The starting design was a 118-residue nanobody modeled against a DUF3303 domain-containing protein, with its CDRs spread over two target helices and the loops and strands nearby.

Target sequence: MPKFLLKWKVNPQMMPTNPEECMKLLQSMNEEAKSLLDSGLILDWGEYCDGSGGYTTCEGDDITELHASLIKWWPYVEFDAKPVLTIDQVIRSTGAVAEMKSK

Starting nanobody: QVQLVEYGGGSVQAGGYLRLSCVASGSTRRIYEMGWYRQAPGKERELVASITIGGITNYADSVKGRFTISRDNAKNTVYLQMNSLKPEDTAVYYCAAELFFKPIRYYWGQGTQVTVSS

Folding the sequences together gives this model.
């Protein structure tokens, strides 16, 4: 199943202006992420140390469904989504290219 | 695939209560969100309440404070406690499930009738 690196960023202009409301929303988002990680629905999760955003890694086999999953959060959360290769996949690809060049 | 079976529908008088449950079976590992929709005769199907695997809930304005959704992830079961029922709550109630990263495809139960008489 294809693997994706998703970089996320909460849009600060769309957050509640009340600090208590904002903290409750952030706490619920964190609980959601914890549950996704614990259930195995996402593979990894991290937040940058400055709080500016973070990443998650996950698997998906339908790019239209993935797109819908990400844009339903717009404009509150923005995503950068990239398909990624495992190290074994990279070794196979670069090894094939090296053989092509030695001919 | 996912199959959903609803329980707990029936007839009650206004001011009464009902508790619905929905059990998911089949390929349930990827279920992200479960919820309840309803459809009255001549009306479009509308969201009543939903709950994510992390416990984030969403309620229609018409049921806030009267209905409570809850979920047992270990049993793949979602519950709807319906209090202070009104005749306008009369509808067929459908269980729904959304798989993670597949928000376009929903799984639906067959529905259970709820009738609230004045």
């Amino acid at each position: 199943m294809p693997k994706f690196l998703l970089k996320w960023k909460v849009n600060p202009q769309m957050m509640p202006t009340n600090p208590e409301e904002c903290m409750k929303l952030l706490q619920s988002m964190n609980e959601e992420a914890k549950s996704l990680l614990d259930s195995g629905l996402i593979l990894d999760w991290g937040e940058y140390c400055d709080g500016s955003g973070g990443y998650t890694t996950c698997e998906g086999d339908d790019i239209t469904e993935l797109h819908a999953s990400l844009i339903k959060w717009w404009p509150y959360v923005e995503f950068d989504a990239k398909p990624v290769l495992t190290i074994d996949q990279v070794i196979r690809s670069t090894g094939a290219v090296a053989e092509m060049k030695s001919k | 695939q996912v199959q959903l079976v609803e329980y707990g529908g029936g007839s009650v008088q206004a001011g009464g209560y009902l508790r619905l449950s929905c059990v998911a079976s089949g390929s349930t590992r990827r279920i992200y969100e479960m919820g309840w929709y309803r459809q009255a005769p001549g009306k479009e199907r509308e969201l009543v309440a939903s709950i994510t695997i992390g416990g984030i809930t969403n309620y229609a304005d018409s049921v806030k404070g009267r209905f409570t959704i809850s979920r047992d992830n270990a049993k793949n079961t979602v519950y709807l406690q319906m209090n202070s029922l009104k005749p306008e709550d009369t509808a067929v109630y459908y269980c729904a499930a959304e798989l993670f990263f597949k928000p376009i495809r929903y799984y639906w139960g067959q529905g259970t009738q709820v009738t609230v008489s004045s």

Numbering runs sequentially along each chain, without an antibody scheme. CDR1 and CDR2 gathered around the target helix carrying Glu32, Ser35 and Leu36. CDR3 reached from a hydrophobic patch at the target's Leu36, Leu41 and Ile42 to the helix running from Thr64 to Lys72. All structures and binding effects here are computed estimates that have not been tested experimentally.

Every edit was in the nanobody, and each mutant was compared with the parent sequence, meaning the best design up to that point.

K102E, in CDR3, was predicted to be neutral. Lys102 had formed a salt bridge with the target's Asp61 and rested against Glu65. The glutamate kept the Glu65 contact but put a negative charge near Asp61. Since even this reversal was tolerated, the salt bridge probably contributed little. The parent sequence kept its lysine.

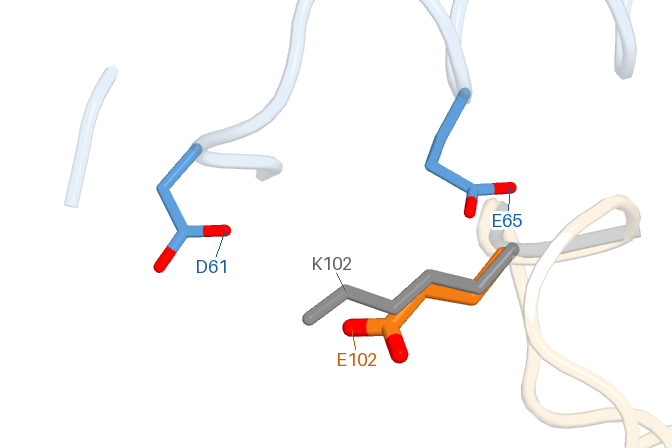
K102E beside the target's Asp61 and Glu65, with the old side chain in gray, the new one in orange and target residues in blue. Only one of the repeated predictions is pictured each time, with dashes for its possible hydrogen bonds; a bond that most other predictions lack is treated as absent in the text.

I53S, in CDR2, gave a poorer predicted binder. Ile53 had lain against Ser35 and Leu36 on the target helix, whereas the serine mutant could not be placed reliably on the target. A small polar side chain presumably could not cover the leucine as isoleucine had.

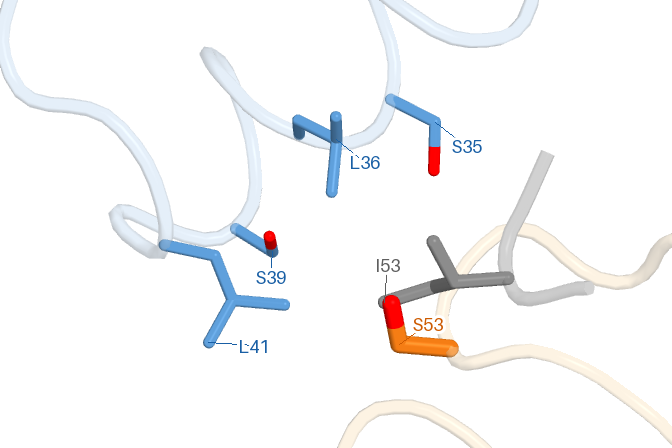
I53S with the target's Ser35, Leu36, Ser39 and Leu41.

For Y32N, in CDR1, the predicted effect was negative. The nanobody's Tyr32 had hydrogen-bonded to the target's Glu32 while leaning on both that residue and Leu36. With asparagine, the binding geometry became uncertain. Asparagine can also donate hydrogen bonds, but it lacks the reach and broad surface of a ring, which may explain the loss.

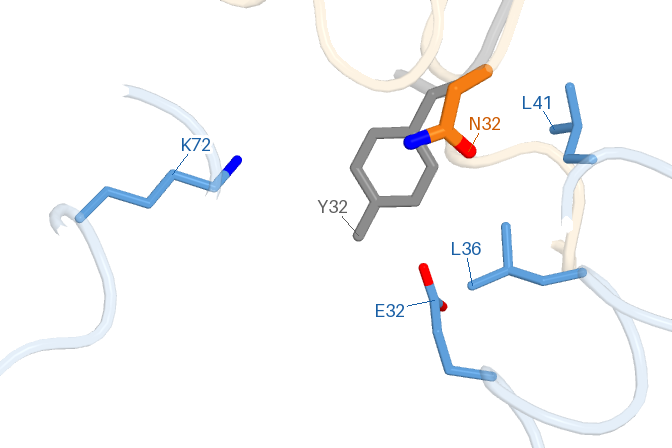
Y32N with the target's Glu32, Leu36, Leu41 and Lys72.

T52D+I53R, both in CDR2, was predicted to be strongly deleterious. Thr52 had touched and hydrogen-bonded to the target's Glu32, with Ile53 against Ser35 and Leu36, and the mutant yielded no trustworthy complex. Aspartate could have repelled Glu32, and arginine brought charge to a partly nonpolar site, but their separate effects were unknown.

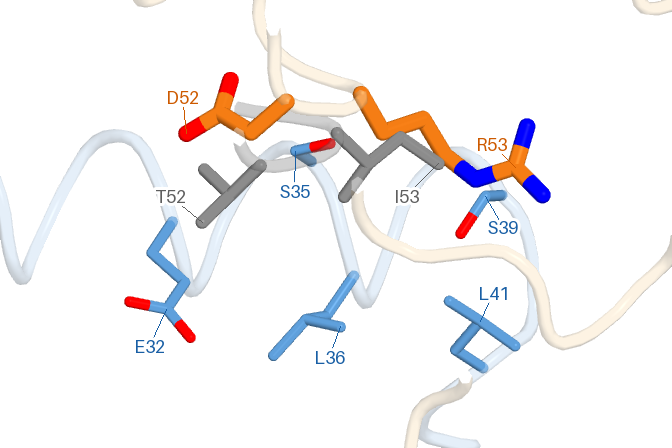
T52D+I53R with the target's Glu32, Ser35, Leu36, Ser39 and Leu41.

P103R, in CDR3, made a much poorer predicted binder. Pro103 had nestled against Glu65, Ala68 and Ser69 of the target, and no dependable arrangement emerged with arginine. Proline is compact and restricts the backbone, so the edit may have loosened the loop while crowding the helix.

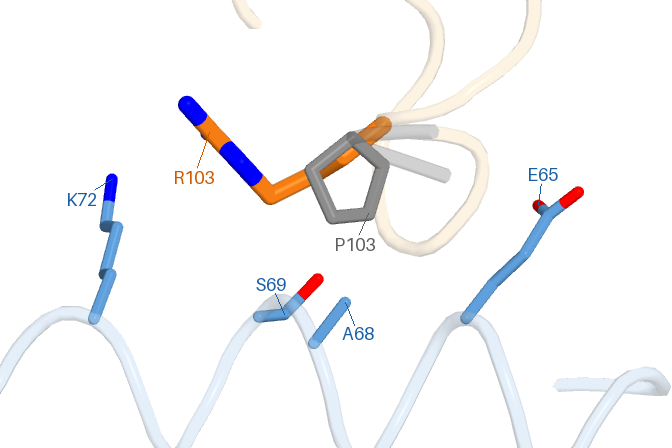
P103R with the target's Glu65, Ala68, Ser69 and Lys72.

The predicted effect of I104M, in CDR3, was positive. Like isoleucine, methionine contacted the target's Thr64, Glu65 and Ala68 and made a backbone hydrogen bond to Glu65. Elsewhere, the nanobody's Phe101 lost contact with target Leu6, and its Arg105 lost a backbone hydrogen bond to Glu65. These contacts did not explain the gain, though a flexible, unbranched side chain may have fitted the helix more easily. I104M entered the parent sequence.

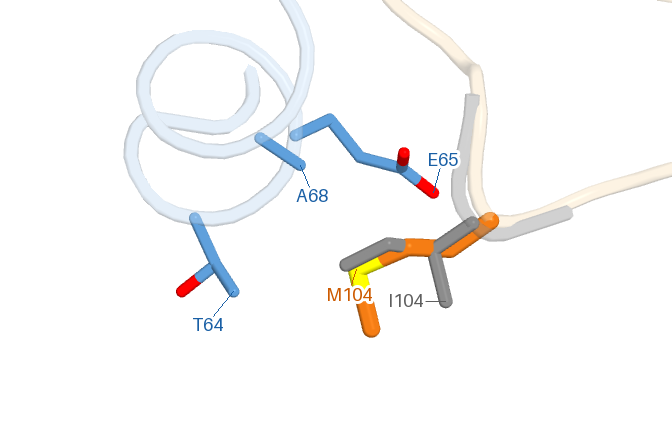
I104M with the target's Thr64, Glu65 and Ala68.

P103K was predicted to be highly deleterious. Lysine touched the target's Ala68 and made a backbone hydrogen bond to Glu65, but gave up proline's snug fit against Glu65 and Ser69. The salt bridge from nanobody Glu98 to target Lys72 also disappeared, as did the contact between nanobody Met104 and Ala68. Together with the arginine result, this suggested that a long, charged replacement disturbed the seating of CDR3.

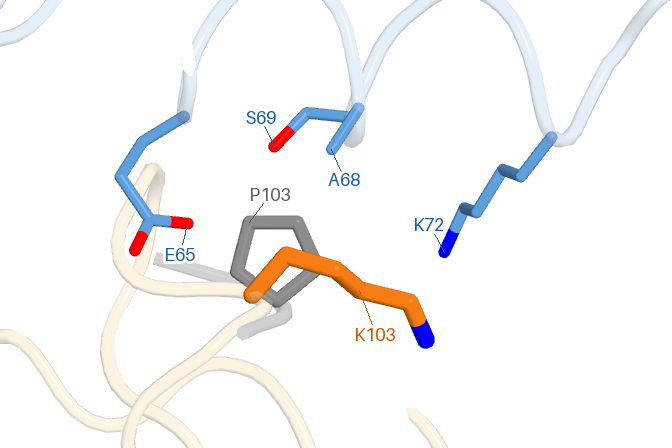
P103K with the target's Glu65, Ala68, Ser69 and Lys72.

F100M+M104K, both in CDR3, had a large negative predicted effect. Phe100 had covered the target's Leu36, Leu41 and Ile42, and Met104 had lain along Thr64, Glu65 and Ala68. The mutant's position on the target was unresolved. Losing the ring on the hydrophobic patch, adding charge at 104, or both could have been responsible.

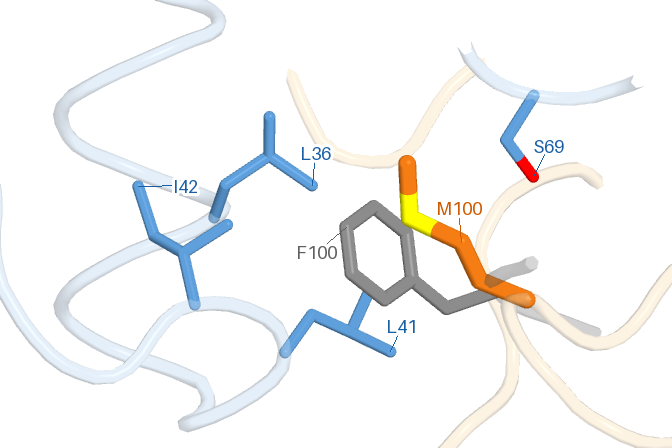
F100M, from F100M+M104K, with the target's Leu36, Leu41, Ile42 and Ser69.

F101L, in CDR3, produced a better predicted binder. Phenylalanine had contacted the target's Cys58, Leu66 and Ser69, while leucine kept Cys58 and Leu66 and let go of the serine. The nonpolar partners were thus preserved, and the smaller side chain may have sat more comfortably between strand and helix. F101L joined I104M in the parent sequence.

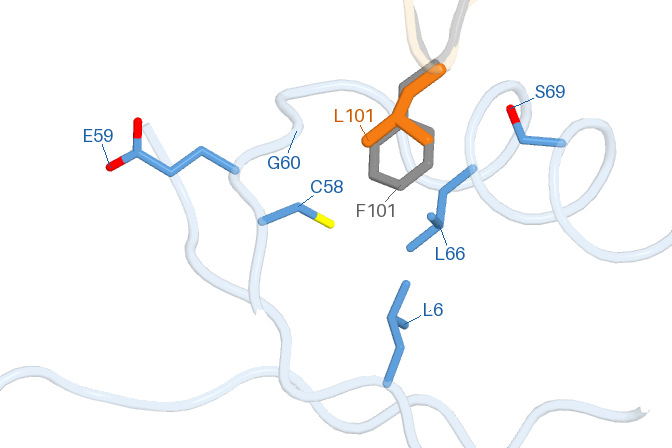
F101L with the target's Leu6, Cys58, Glu59, Gly60, Leu66 and Ser69.

I56T, in CDR2, was predicted to be deleterious. In this parent sequence, Ile56 rested on the target's Ser28 and Glu32, and threonine exchanged that packing for a hydrogen bond to Glu32. The nanobody's Gly54 lost its own backbone bond to Glu32, its Ile53 shifted from target Leu36 to Leu41, and its Arg30 picked up target Met1. The new hydrogen bond apparently did not make up for the lost packing and the rearrangement.

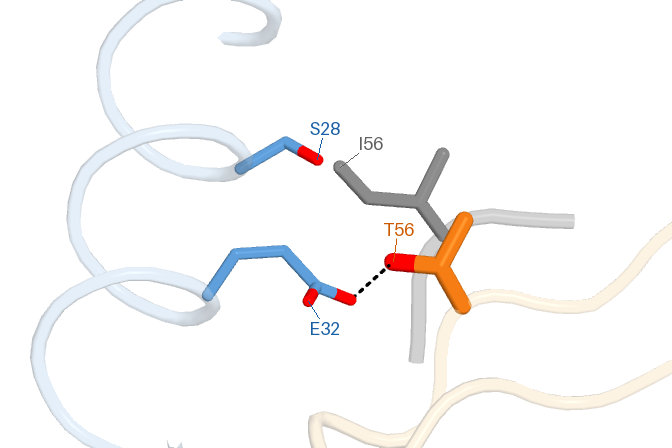
I56T with the target's Ser28 and Glu32.

With M104L, predicted binding was essentially unchanged. Leucine retained the backbone hydrogen bond to the target's Glu65 and the contacts with Glu65 and Ala68, but no longer reached Thr64. That contact therefore seemed dispensable. Methionine stayed in the parent sequence.

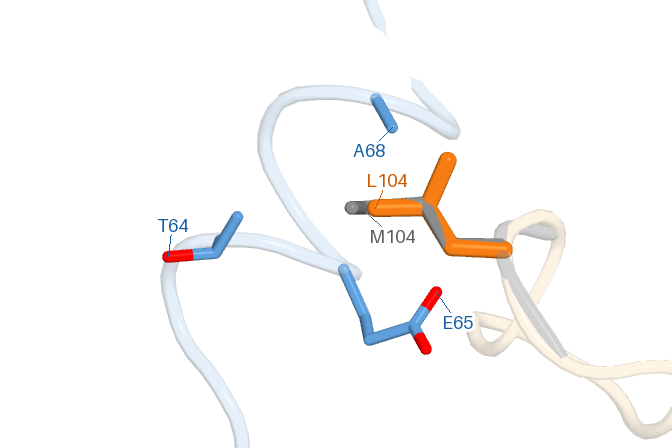
M104L with the target's Thr64, Glu65 and Ala68.

Y32F had a neutral predicted effect and was not kept. Removing the hydroxyl eliminated the hydrogen bond to the target's Glu32, but the ring still lay against Glu32 and Leu36. Set beside Y32N, this pointed to the ring as the useful part of the tyrosine.

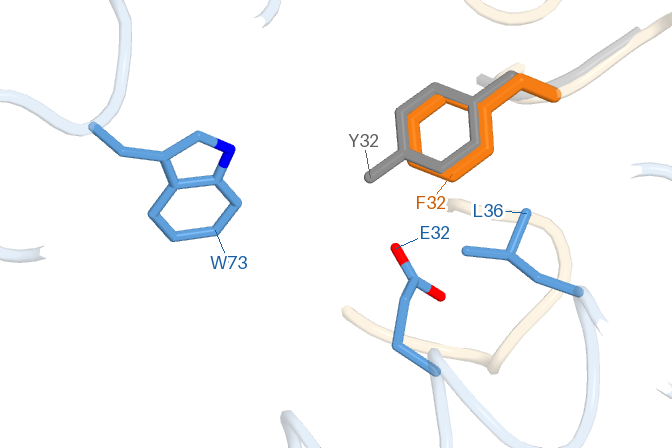
Y32F with the target's Glu32, Leu36 and Trp73.

I31L+Y106L, in CDR1 and CDR3 respectively, was predicted to be beneficial. Residue 31 only grazed the target's Leu41 before and after, and residue 106 had no consistent target contact in either form. The contacts offered no explanation. An effect on the nanobody's own loop conformations was possible, but neither edit could be credited alone. Both passed into the parent sequence.

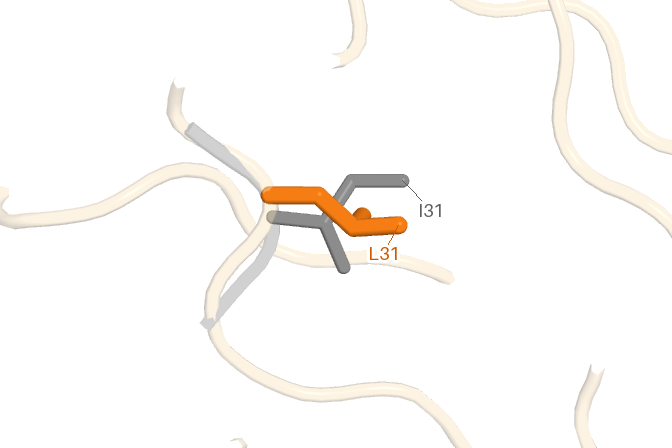
I31L, from I31L+Y106L, with no target residue close enough to be drawn.

G54D+F100W, in CDR2 and CDR3, was a far poorer predicted binder. Gly54 had offered a backbone hydrogen bond to the target's Glu32, and Phe100 had occupied the Leu36, Leu41 and Ile42 patch. The mutant could not be positioned with any certainty. Aspartate beside a glutamate and an oversized ring on the patch were both plausible causes.

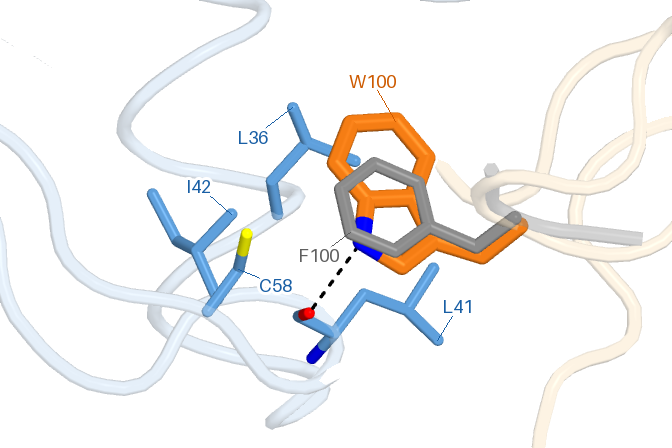
F100W, from G54D+F100W, with the target's Leu36, Leu41, Ile42 and Cys58.

For R105P, in CDR3, the predicted effect was sharply negative. Arginine and proline each only brushed the target's Glu65, but their neighbors changed: nanobody Pro103 lost target Lys72, and nanobody Met104 lost Thr64 and Ala68. Proline has no backbone NH and allows few conformations, so it probably bent the adjoining stretch away from the helix.

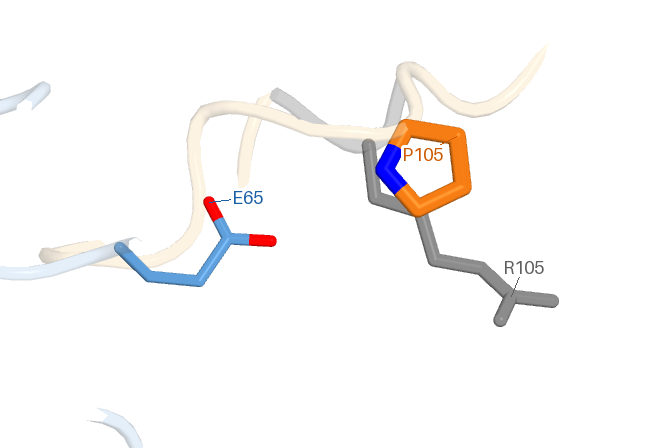
R105P with the target's Glu65.

L31Y+E33N, both in CDR1, gave a poorer predicted binder. Tyrosine at 31 remained at the fringe of the target's Leu41, as leucine had been, while asparagine at 33 lost the glutamate's faint contact with target Lys72. A weaker attraction to that lysine or an altered loop shape might have mattered, but such marginal contacts did not settle the cause.

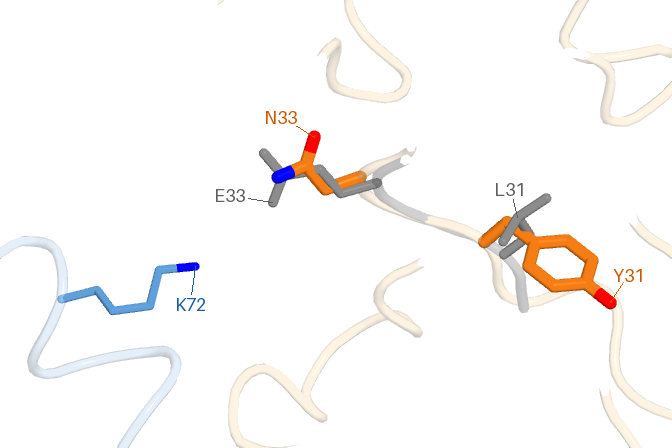
L31Y+E33N with the target's Lys72.

T52S+E98Q, in CDR2 and CDR3, was predicted to be neutral and was not adopted. Serine preserved the hydrogen bond to the target's Glu32 without threonine's additional packing. Glutamine reduced the salt bridge with target Lys72 to a glancing contact. Unless the edits offset each other, neither the threonine methyl nor that salt bridge was essential.

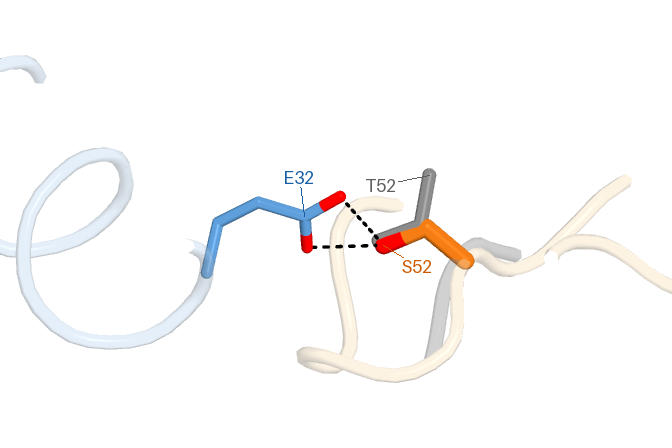
T52S, from T52S+E98Q, with the target's Glu32.

Y32F, now in the parent sequence containing I31L+Y106L, made no appreciable difference to predicted binding. Once more the hydrogen bond to the target's Glu32 vanished while the ring stayed against Glu32 and Leu36, so the hydroxyl looked optional in both backgrounds. Tyrosine was retained.

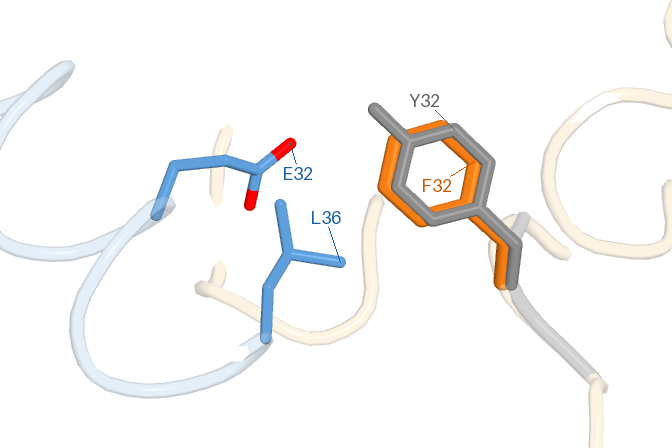
Y32F with the target's Glu32 and Leu36.

The best design overall carried I31L+F101L+I104M+Y106L. It was a far better predicted binder than the starting nanobody, and its interface was modeled with confidence.

Final nanobody: QVQLVEYGGGSVQAGGYLRLSCVASGSTRRLYEMGWYRQAPGKERELVASITIGGITNYADSVKGRFTISRDNAKNTVYLQMNSLKPEDTAVYYCAAELFLKPMRLYWGQGTQVTVSS

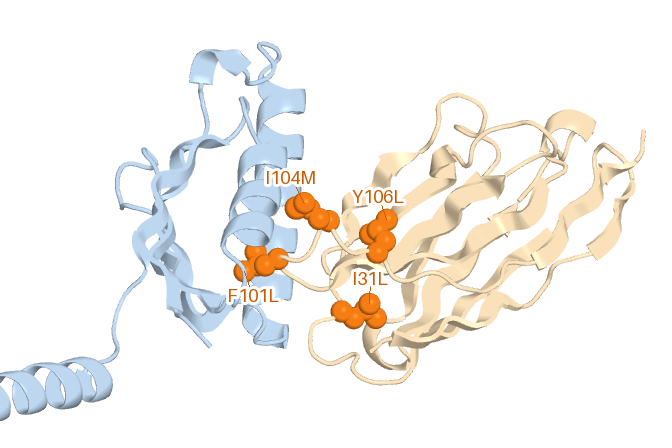
The whole final complex, with the target in pale blue, the nanobody in pale orange and the side chains that differ from the start as orange spheres.

For this target, the predictions favored close, mostly nonpolar packing on both helices. Around the target's Glu32 and Leu36, that meant an aromatic ring at nanobody position 32, either tyrosine or phenylalanine, and isoleucines at 53 and 56. Threonine or serine at 52 and the backbone of Gly54 supplied hydrogen bonds to Glu32.

In CDR3, the favored arrangement had Phe100 on the target's Leu36, Leu41 and Ile42, although that phenylalanine was only ever replaced alongside another edit. Leucine was preferred to phenylalanine at 101, against target Cys58 and Leu66. Along the target helix bearing Glu65 and Ala68, the predictions favored proline at 103 and methionine or leucine at 104, with its backbone bonded to Glu65. The leucines at 31 and 106 helped as a pair despite little or no target contact, while the salt bridges from nanobody Lys102 and Glu98 appeared negotiable.

The predictions argued against smaller polar residues at nanobody positions 32, 53 and 56, long basic residues at 103, and proline at 105. Acidic residues at 52 or 54, close to the target's Glu32, also looked risky, as did basic ones at 53 or 104, though that evidence came only from combined edits.